A minibinder for Cas5, one edit at a time

The surface that this binder covers on Cas5, a bacterial CRISPR-associated protein, is made mostly of loops, with a few helical and strand residues among them. It offers a mixture of polar, charged and hydrophobic side chains. The binder is a helical miniprotein of 77 residues. All structures and binding outcomes described here come from computation, and none has been measured.

Target sequence: MKGNGRYDVAFEVAGPLAMFSRPDTGGTPTSYPAPTWSAAKALFESIAFFADGAAWICPTKVGICRRIGEPGGRVSVQRYTTNYGGPLRKADLFNKGPIAGGSSMQLFATVLHSVCYRLHGVIVGAQNGRQNNPRHHLQDLFYRRLRRGQCFRTPCHGWSEFTCSYWGPFRDAMTEVDDALTREIPSMLLHVWSDPENGQYAPVFCQSIRIEAGVLEYPFSTQHLEELARKESSDA

Starting binder sequence: SQLDEFERLFDKYPGVSQSFLDMANEGGGRMTDEQRDRLINALLALLDASEEEKEKVRQLFIFIHAKVREYYRELNQ

Here is the predicted structure of the unmutated complex.
């Protein structure tokens, strides 16, 4: 019997910019100070992903990191303007090029700067139901690709032009979790598919989620993860 | 025009609109209509707006989803 049947994955990502959009602002688009659960899930899935949903990676926590020797305790932000030819953006949606006077208006956003994250996840899915345990197979695929510098698609920090300049094992000699960082996030959108009993769709927001000593724990129980796995694998 | 009205709505509700666009992009064009509708409902619940106004925003988000799906389809050719 393999322990608790738990298949953990973790890796470090880093880059110059990130944007994890807050839906609850009334003004300029502004980032959450840490990856949303869905953004963390997308980062894992950029490395390894099963299209049939036999197993999937559920983020459990993220460590917000700094370079060793640099000041900690804060999340760096900057003003950002969209450039022509970037990922699909507001300007592209409305065909506002530089020709019209209104199209010369740039979209301003408050984005994160100099980001580094240690993402942790657990693989959920069907138990041993075919030749191989799909959770074990996904874990093997994830670490094999990580070791080889391979990915399913280029990992990005939210916006697709914010590609990770690094993704790989923890760089213990260069980075560390910023244990001076404490931040409250009053409400964060977690996911939108979590009502398995009635087939109804409901929003799930985490209230008063906190970064404590540089760590944000996504509030999932093992029971909740198992319920999500059953719902994802159910065809009925 | 309808594009001008969609842009006005996006700018009136930039938090939910940018968040929807970003989450649609996170999926790389793989967001299904069911996932889209779930996300729309979650985001509309944040708005202090009439049901008529929320319906207009829903149509904006359906439009955004279609544009994102088209973009990634073309990108992957």
């Amino acid at each position: 019997m393999k322990g608790n049947g738990r298949y953990d994955v973790a890796f470090e990502v880093a880059g110059p910019l990130a944007m994890f959009s807050r839906p609850d602002t009334g003004g300029t688009p502004t980032s959450y100070p840490a990856p949303t659960w869905s953004a963390a899930k997308a980062l894992f899935e950029s490395i390894a992903f099963f299209a049939d949903g036999a197993a999937w990676i559920c983020p459990t926590k993220v460590g917000i990191c700094r370079r060793i020797g640099e000041p900690g305790g804060r999340v760096s932000v900057q003003r950002y303007t969209t450039n022509y030819g970037g990922p699909l953006r507001k300007a592209d949606l409305f065909n506002k090029g530089p020709i019209a006077g209104g199209s010369s208006m740039q979209l301003f956003a408050t984005v994160l700067h100099s980001v580094c994250y240690r993402l942790h996840g657990v693989i959920v899915g069907a138990q041993n139901g075919r030749q191989n345990n799909p959770r074990h197979h996904l874990q093997d695929l994830f670490y094999r690709r990580l070791r080889r510098g391979q990915c399913f698609r280029t990992p990005c920090h939210g916006w697709s032009e914010f590609t990770c300049s690094y993704w790989g094992p923890f760089r213990d000699a260069m980075t560390e979790v910023d244990d001076a960082l404490t931040r409250e996030i009053p409400s964060m959108l977690l996911h939108v598919w979590s009502d398995p009993e009635n087939g109804q769709y409901a929003p799930v927001f985490c209230q008063s989620i906190r970064i404590e000593a540089g760590v944000l724990e996504y509030p999932f129980s093992t029971q909740h993860l198992e319920e999500l796995a059953r719902k994802e694998s159910s065809d009925a | 025009s309808q594009l001008d009205e969609f842009e006005r709505l996006f700018d009136k509700y930039p938090g939910v609109s940018q968040s929807f666009l970003d989450m649609a992009n996170e999926g790389g064009g793989r967001m299904t209509d069911e996932q889209r509708d779930r996300l729309i409902n979650a985001l509309l619940a944040l708005l202090d707006a009439s049901e008529e106004e929320k319906e207009k925003v829903r149509q904006l988000f359906i439009f955004i989803h279609a544009k994102v799906r088209e973009y990634y389809r073309e990108l992957n050719q």

Each variant makes one edit to the current lead, meaning the best design so far, which at first is the starting design. Edits always refer to binder positions.

What does V16A do in the binder's second helix? The starting design cannot be placed reliably on Cas5, so Val16 has no contacts to describe. The variant is predicted to bind worse, and the edit is dropped. Its placement is also uncertain, which leaves no structural explanation for the cost of trimming valine to alanine.

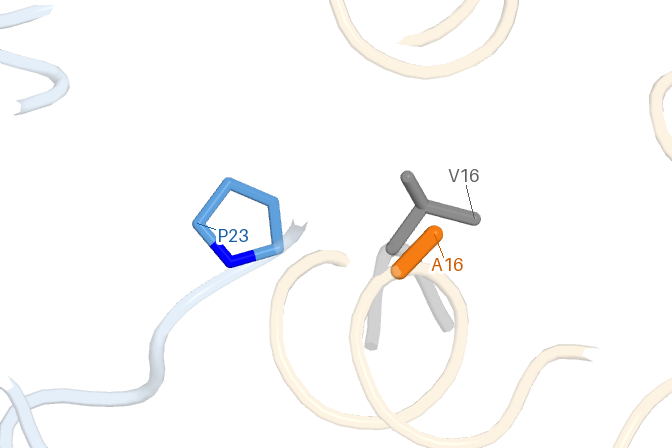
The V16A edit near target Pro23, with the old side chain in gray, the new one in orange and the target in blue. Each close-up shows one of several predicted models, with close polar atoms joined by dashes; only those that persist from model to model count as bonds in the text.

How does Q18K fare in the same helix? It swaps a neutral amide for a positive charge at Gln18, whose partners in the current lead are unknown. Predicted affinity falls, so glutamine stays. Without a dependable model of the complex, there is no telling whether charge or shape is responsible.

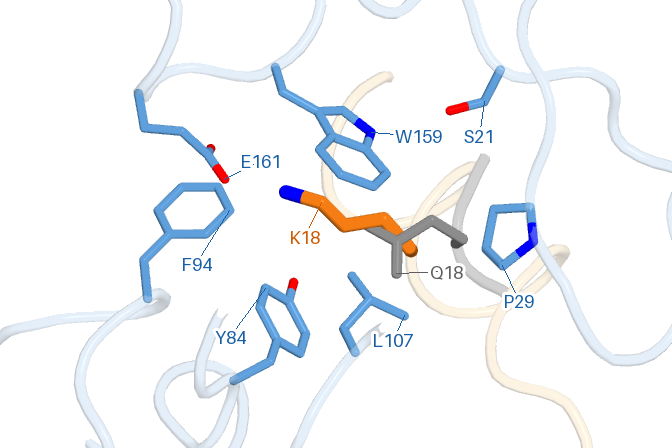
The Q18K edit, shown with target residues including Ser21, Trp159 and Glu161.

What follows from E26N, further along the second helix? The edit shortens Glu26 and removes its negative charge, again with no trustworthy contacts to start from. This variant is predicted to bind worse and is set aside. It too lacks a well-defined position on the target, so the cause remains open.

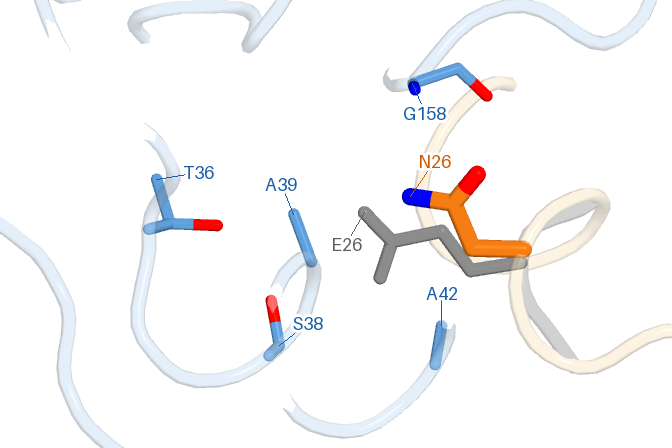
The E26N edit beside target Ser38, Ala39 and Ala42.

What happens with M23Q? Met23 is a hydrophobic residue of the second helix, with no assignable partners, and glutamine is a polar replacement of similar length. Predicted affinity rises sharply, and this variant becomes the current lead. The binder now has a defined position, in which Gln23 forms a hydrogen bond with target Ser38 and rests against target Leu189. Glutamine probably suits this mixed site because its methylene groups can meet the leucine while its amide bonds to the serine, something methionine does poorly.

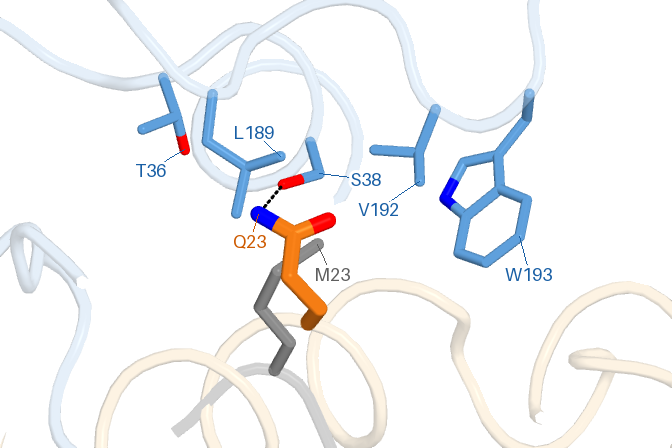
The M23Q edit among target Thr36, Ser38, Leu189, Val192 and Trp193.

How does the first helix respond to F10N? In the current lead, the ring of Phe10 lies against target Leu88. The variant is predicted to bind far worse, and phenylalanine is retained. With asparagine here, the binder can no longer be placed with confidence. A small polar side chain is presumably a poor substitute for a broad nonpolar ring next to leucine.

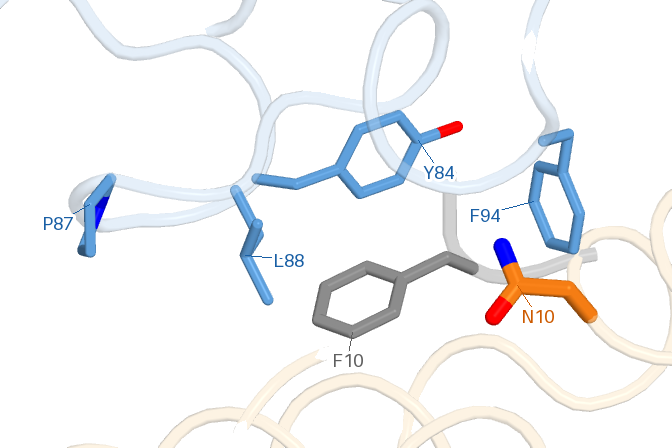
The F10N edit with target Tyr84, Pro87, Leu88 and Phe94.

What is the effect of N76F, near the end of the fourth helix? Asn76 only grazes target Phe152. Predicted affinity falls steeply, so the edit is not kept. No reliable arrangement of the complex emerges for this variant. Pairing two aromatic rings might look attractive, but proximity does not guarantee a fit, and the faint original contact does not explain so large a loss.

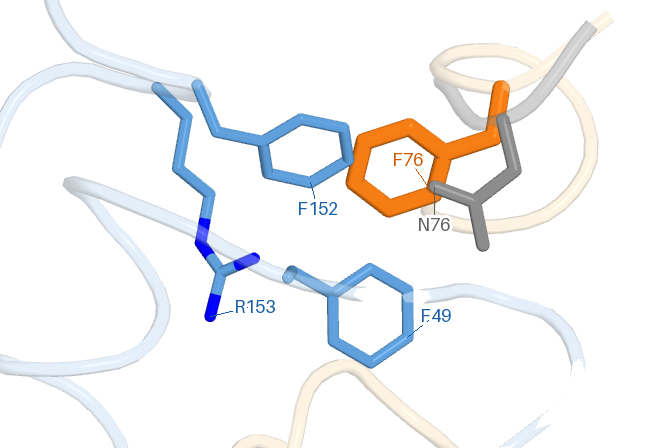
The N76F edit, overlaid on the current lead's pose, near target Phe49, Phe152 and Arg153.

What does E26D change? In the current lead, Glu26 hydrogen-bonds to target Ser38 and fits against that residue, Ala39 and Ala42, all in a helical part of Cas5. The variant is predicted to bind much worse and is discarded. Its position on the target becomes uncertain. Aspartate keeps the charge but is one methylene shorter, which suggests that reach matters. The earlier result with asparagine, which is equally short, agrees with that reading.

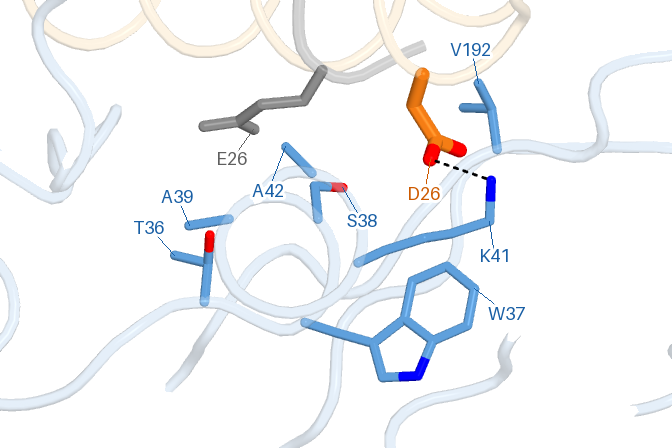
The E26D edit with target residues including Ser38, Ala39, Lys41 and Ala42.

How does P14Q play out, early in the second helix? Pro14 sits against Gly27 and Pro29 of a target loop. Predicted affinity falls, and the current lead stands. Gln14 keeps only the contact with target Pro29, and the binder shifts. Binder Phe10 and Leu21 pick up contacts with target Lys90 and Arg89, respectively, and binder Asp11 forms a salt bridge to that lysine. However, binder Asp22 loses its hydrogen bond to the backbone of target Ser21, and binder Glu26 leaves target Ala42. The longer side chain may fit poorly against the loop, displacing contacts worth more than those gained.

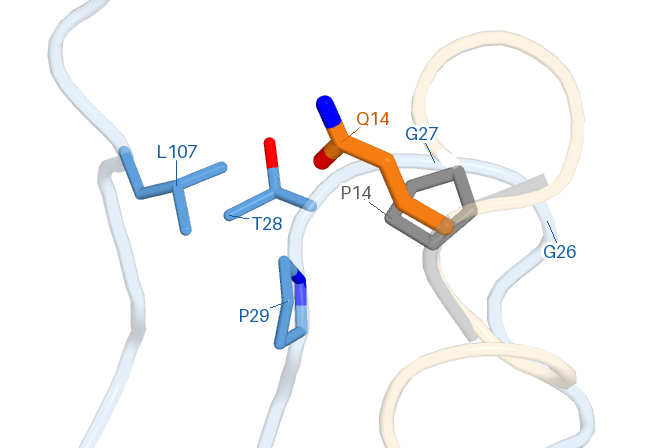
The P14Q edit beside the target loop from Gly26 to Pro29.

What comes of F10V? This edit replaces Phe10, the neighbor of target Leu88, with a smaller residue that is still hydrophobic. The variant is predicted to bind far worse and is not carried forward. Val10 makes no consistent contact with Cas5, although binder Arg38 gains one with target Gln200. Taken with the asparagine result, this implies that hydrophobicity alone is insufficient and that the position needs the ring's size.

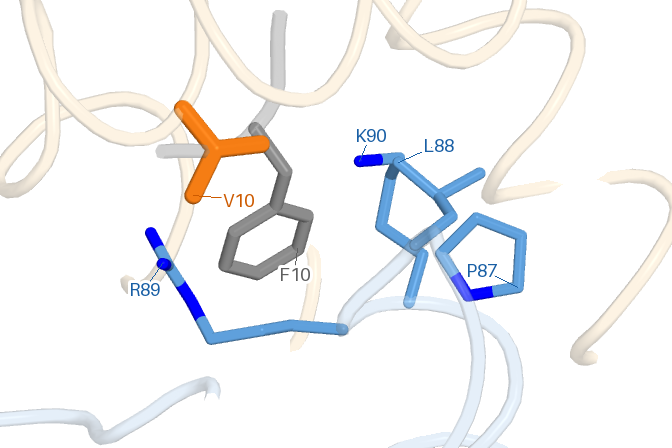
The F10V edit facing target Pro87, Leu88, Arg89 and Lys90.

What does V16A do in a binder that carries Gln23? Here Val16 leans on target Pro23. Predicted affinity rises, and the edit joins M23Q in the current lead. Ala16 makes a backbone-to-backbone hydrogen bond with target Pro23. Elsewhere, binder Asn25 meets target Lys90 and binder Gln35 meets target Val192, while binder Glu7 and Met31 part from target Met105 and Trp193, respectively. The smaller side chain plausibly lets the two main chains approach. Since the same edit was unfavorable in the starting design, its value seems to depend on the binder already being seated.

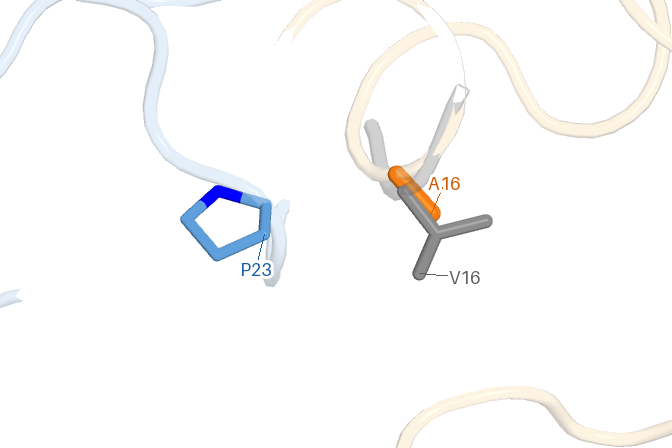
The V16A edit in the Gln23-containing binder, next to target Pro23.

How does the third helix take L39V? Leu39 makes a hydrophobic contact with target Val192. The variant is predicted to bind much worse, so leucine remains. Val39 merely brushes target His191. Binder Gln23 also loses its hydrogen bond to target Ser38, and binder Gln35 and Tyr71 lose touch with target Val192 and Lys90, respectively. Valine is probably too short to fill the space, and the loss of that support appears to spread across the interface.

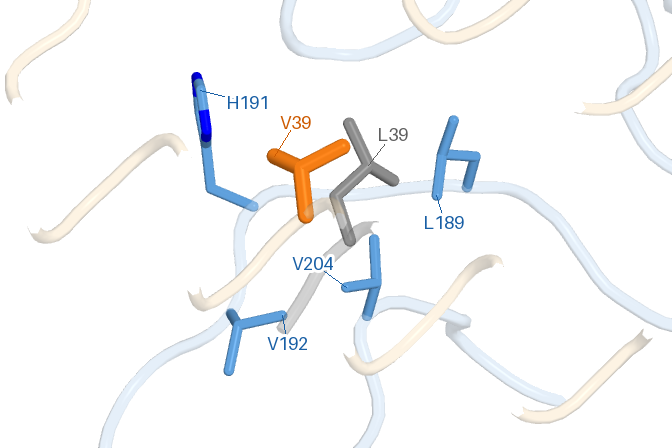
The L39V edit among target Leu189, His191, Val192 and Val204.

What results from G15Y in the second helix? Gly15 lies in light contact with target Arg22, Pro23 and Thr25. There is a large fall in predicted affinity, and the edit is rejected. The variant has no dependable placement on Cas5. A likely reason is that the target loop runs too close to the binder's backbone to admit a tyrosine ring.

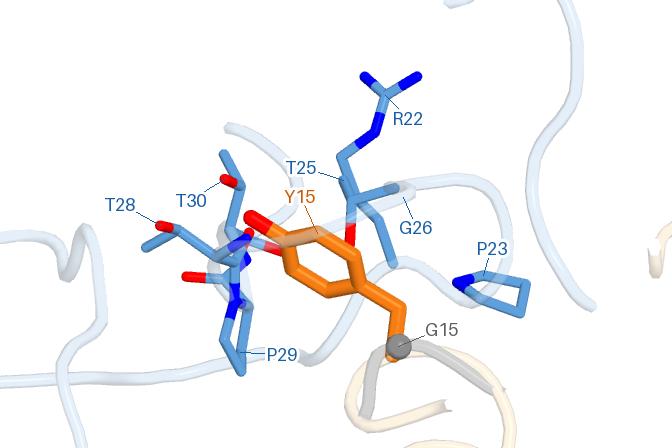
The G15Y edit, overlaid on the current lead's pose, with target residues including Arg22, Pro23 and Thr25.

What about R30V, in the loop between the second and third helices? Arg30 forms a salt bridge with target Glu45 and lies against target Phe49, but it is also near the like charge of target Lys41. This variant is predicted to bind far worse, and arginine is kept. No clear binding position is found with valine. The salt bridge and the long side chain's packing apparently outweigh any repulsion from the lysine.

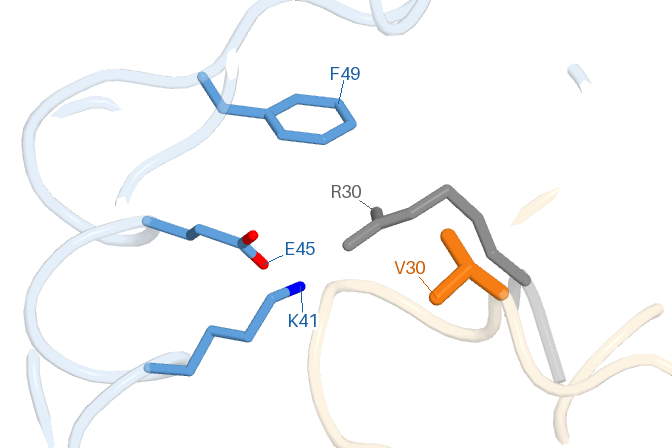
The R30V edit, overlaid on the current lead's pose, beside target Lys41, Glu45 and Phe49.

How does P14A compare with the current lead? Pro14 still rests on target Gly27 and Pro29. The variant is predicted to bind better and takes over as the current lead. Ala14 preserves both contacts and adds a main-chain hydrogen bond with the backbone of target Gly26, as does binder Gly15. Binder Arg38 gains a hydrogen bond to the backbone of target Val192, while binder Glu7, Asn25 and Ile64 lose contacts with target Phe94, Lys90 and Leu93, respectively. Unlike proline, alanine has a backbone NH to donate. Glutamine has one too, so the benefit probably also requires a side chain small enough to sit close to the loop.

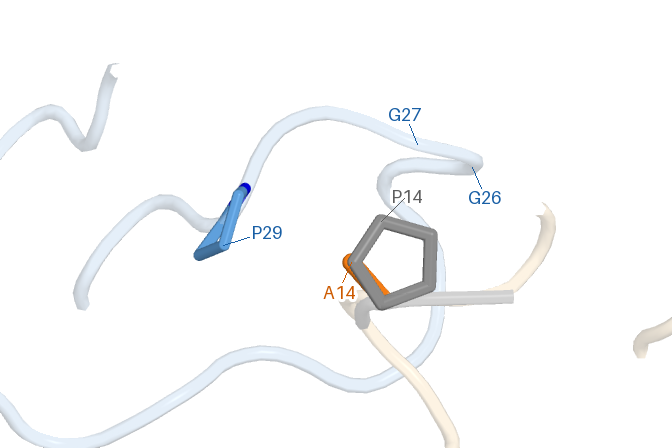
The P14A edit with target Gly26, Gly27 and Pro29.

What does G27K do, late in the second helix? The binder's Gly27 makes only glancing contact with target Trp193. Predicted affinity falls a long way, and glycine stays. Lys27 lies against that tryptophan and forms a salt bridge with target Glu232, but the binder moves. Binder Glu7 and Phe10 gain contacts with target Phe94, and binder Leu21 with target Arg89. Meanwhile, binder Asp22 loses its hydrogen bond to the backbone of target Ser21, and binder Gln35 separates from target Val192. As with P14Q, making room for a longer side chain seems to cost more than the new contacts return.

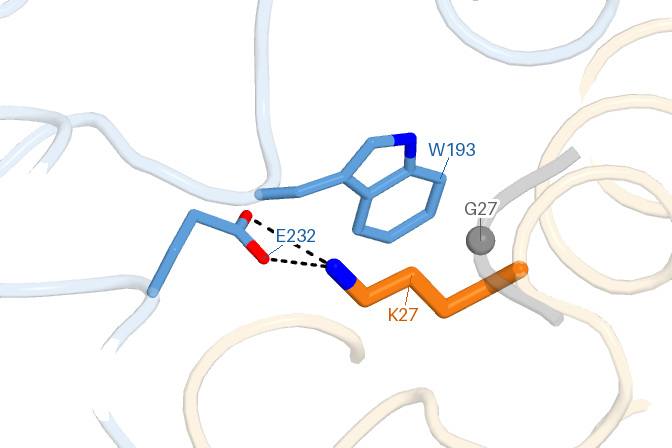
The G27K edit with target Trp193 and Glu232.

The best design overall carries P14A, V16A and M23Q. It is predicted to bind far better than the starting design, and its interface is modelled with confidence.

Final binder sequence: SQLDEFERLFDKYAGASQSFLDQANEGGGRMTDEQRDRLINALLALLDASEEEKEKVRQLFIFIHAKVREYYRELNQ

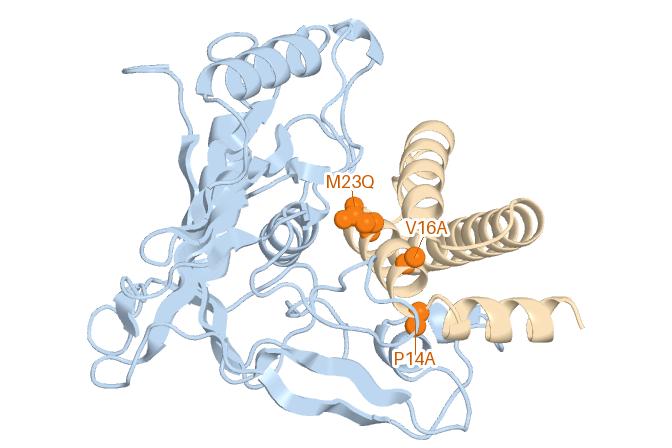
The whole final complex, with Cas5 in pale blue, the binder in pale orange and the side chains changed by P14A, V16A and M23Q as orange spheres.

For this surface of Cas5, the predictions favor a second helix that presents polar side chains of sufficient length. Gln23 and Glu26 both reach target Ser38, while Asp22 bonds to target Ser21. Where that helix meets the target loop from Pro23 to Pro29, they favor the small residues Ala14, Gly15 and Ala16, which allow hydrogen bonds between the backbones once the binder is seated. Around this center, they favor a large aromatic residue at binder position 10 near target Pro87 and Leu88, leucine at position 39 against target Val192, and arginine at position 30 for target Glu45 and Phe49.

The predictions argue against shortening the side chains at binder positions 10, 26, 30 and 39, against long or bulky replacements at positions 14, 15 and 27, and against phenylalanine at position 76. They also disfavor new contacts, even salt bridges, that come at the price of shifting the binder away from its existing hydrogen bonds.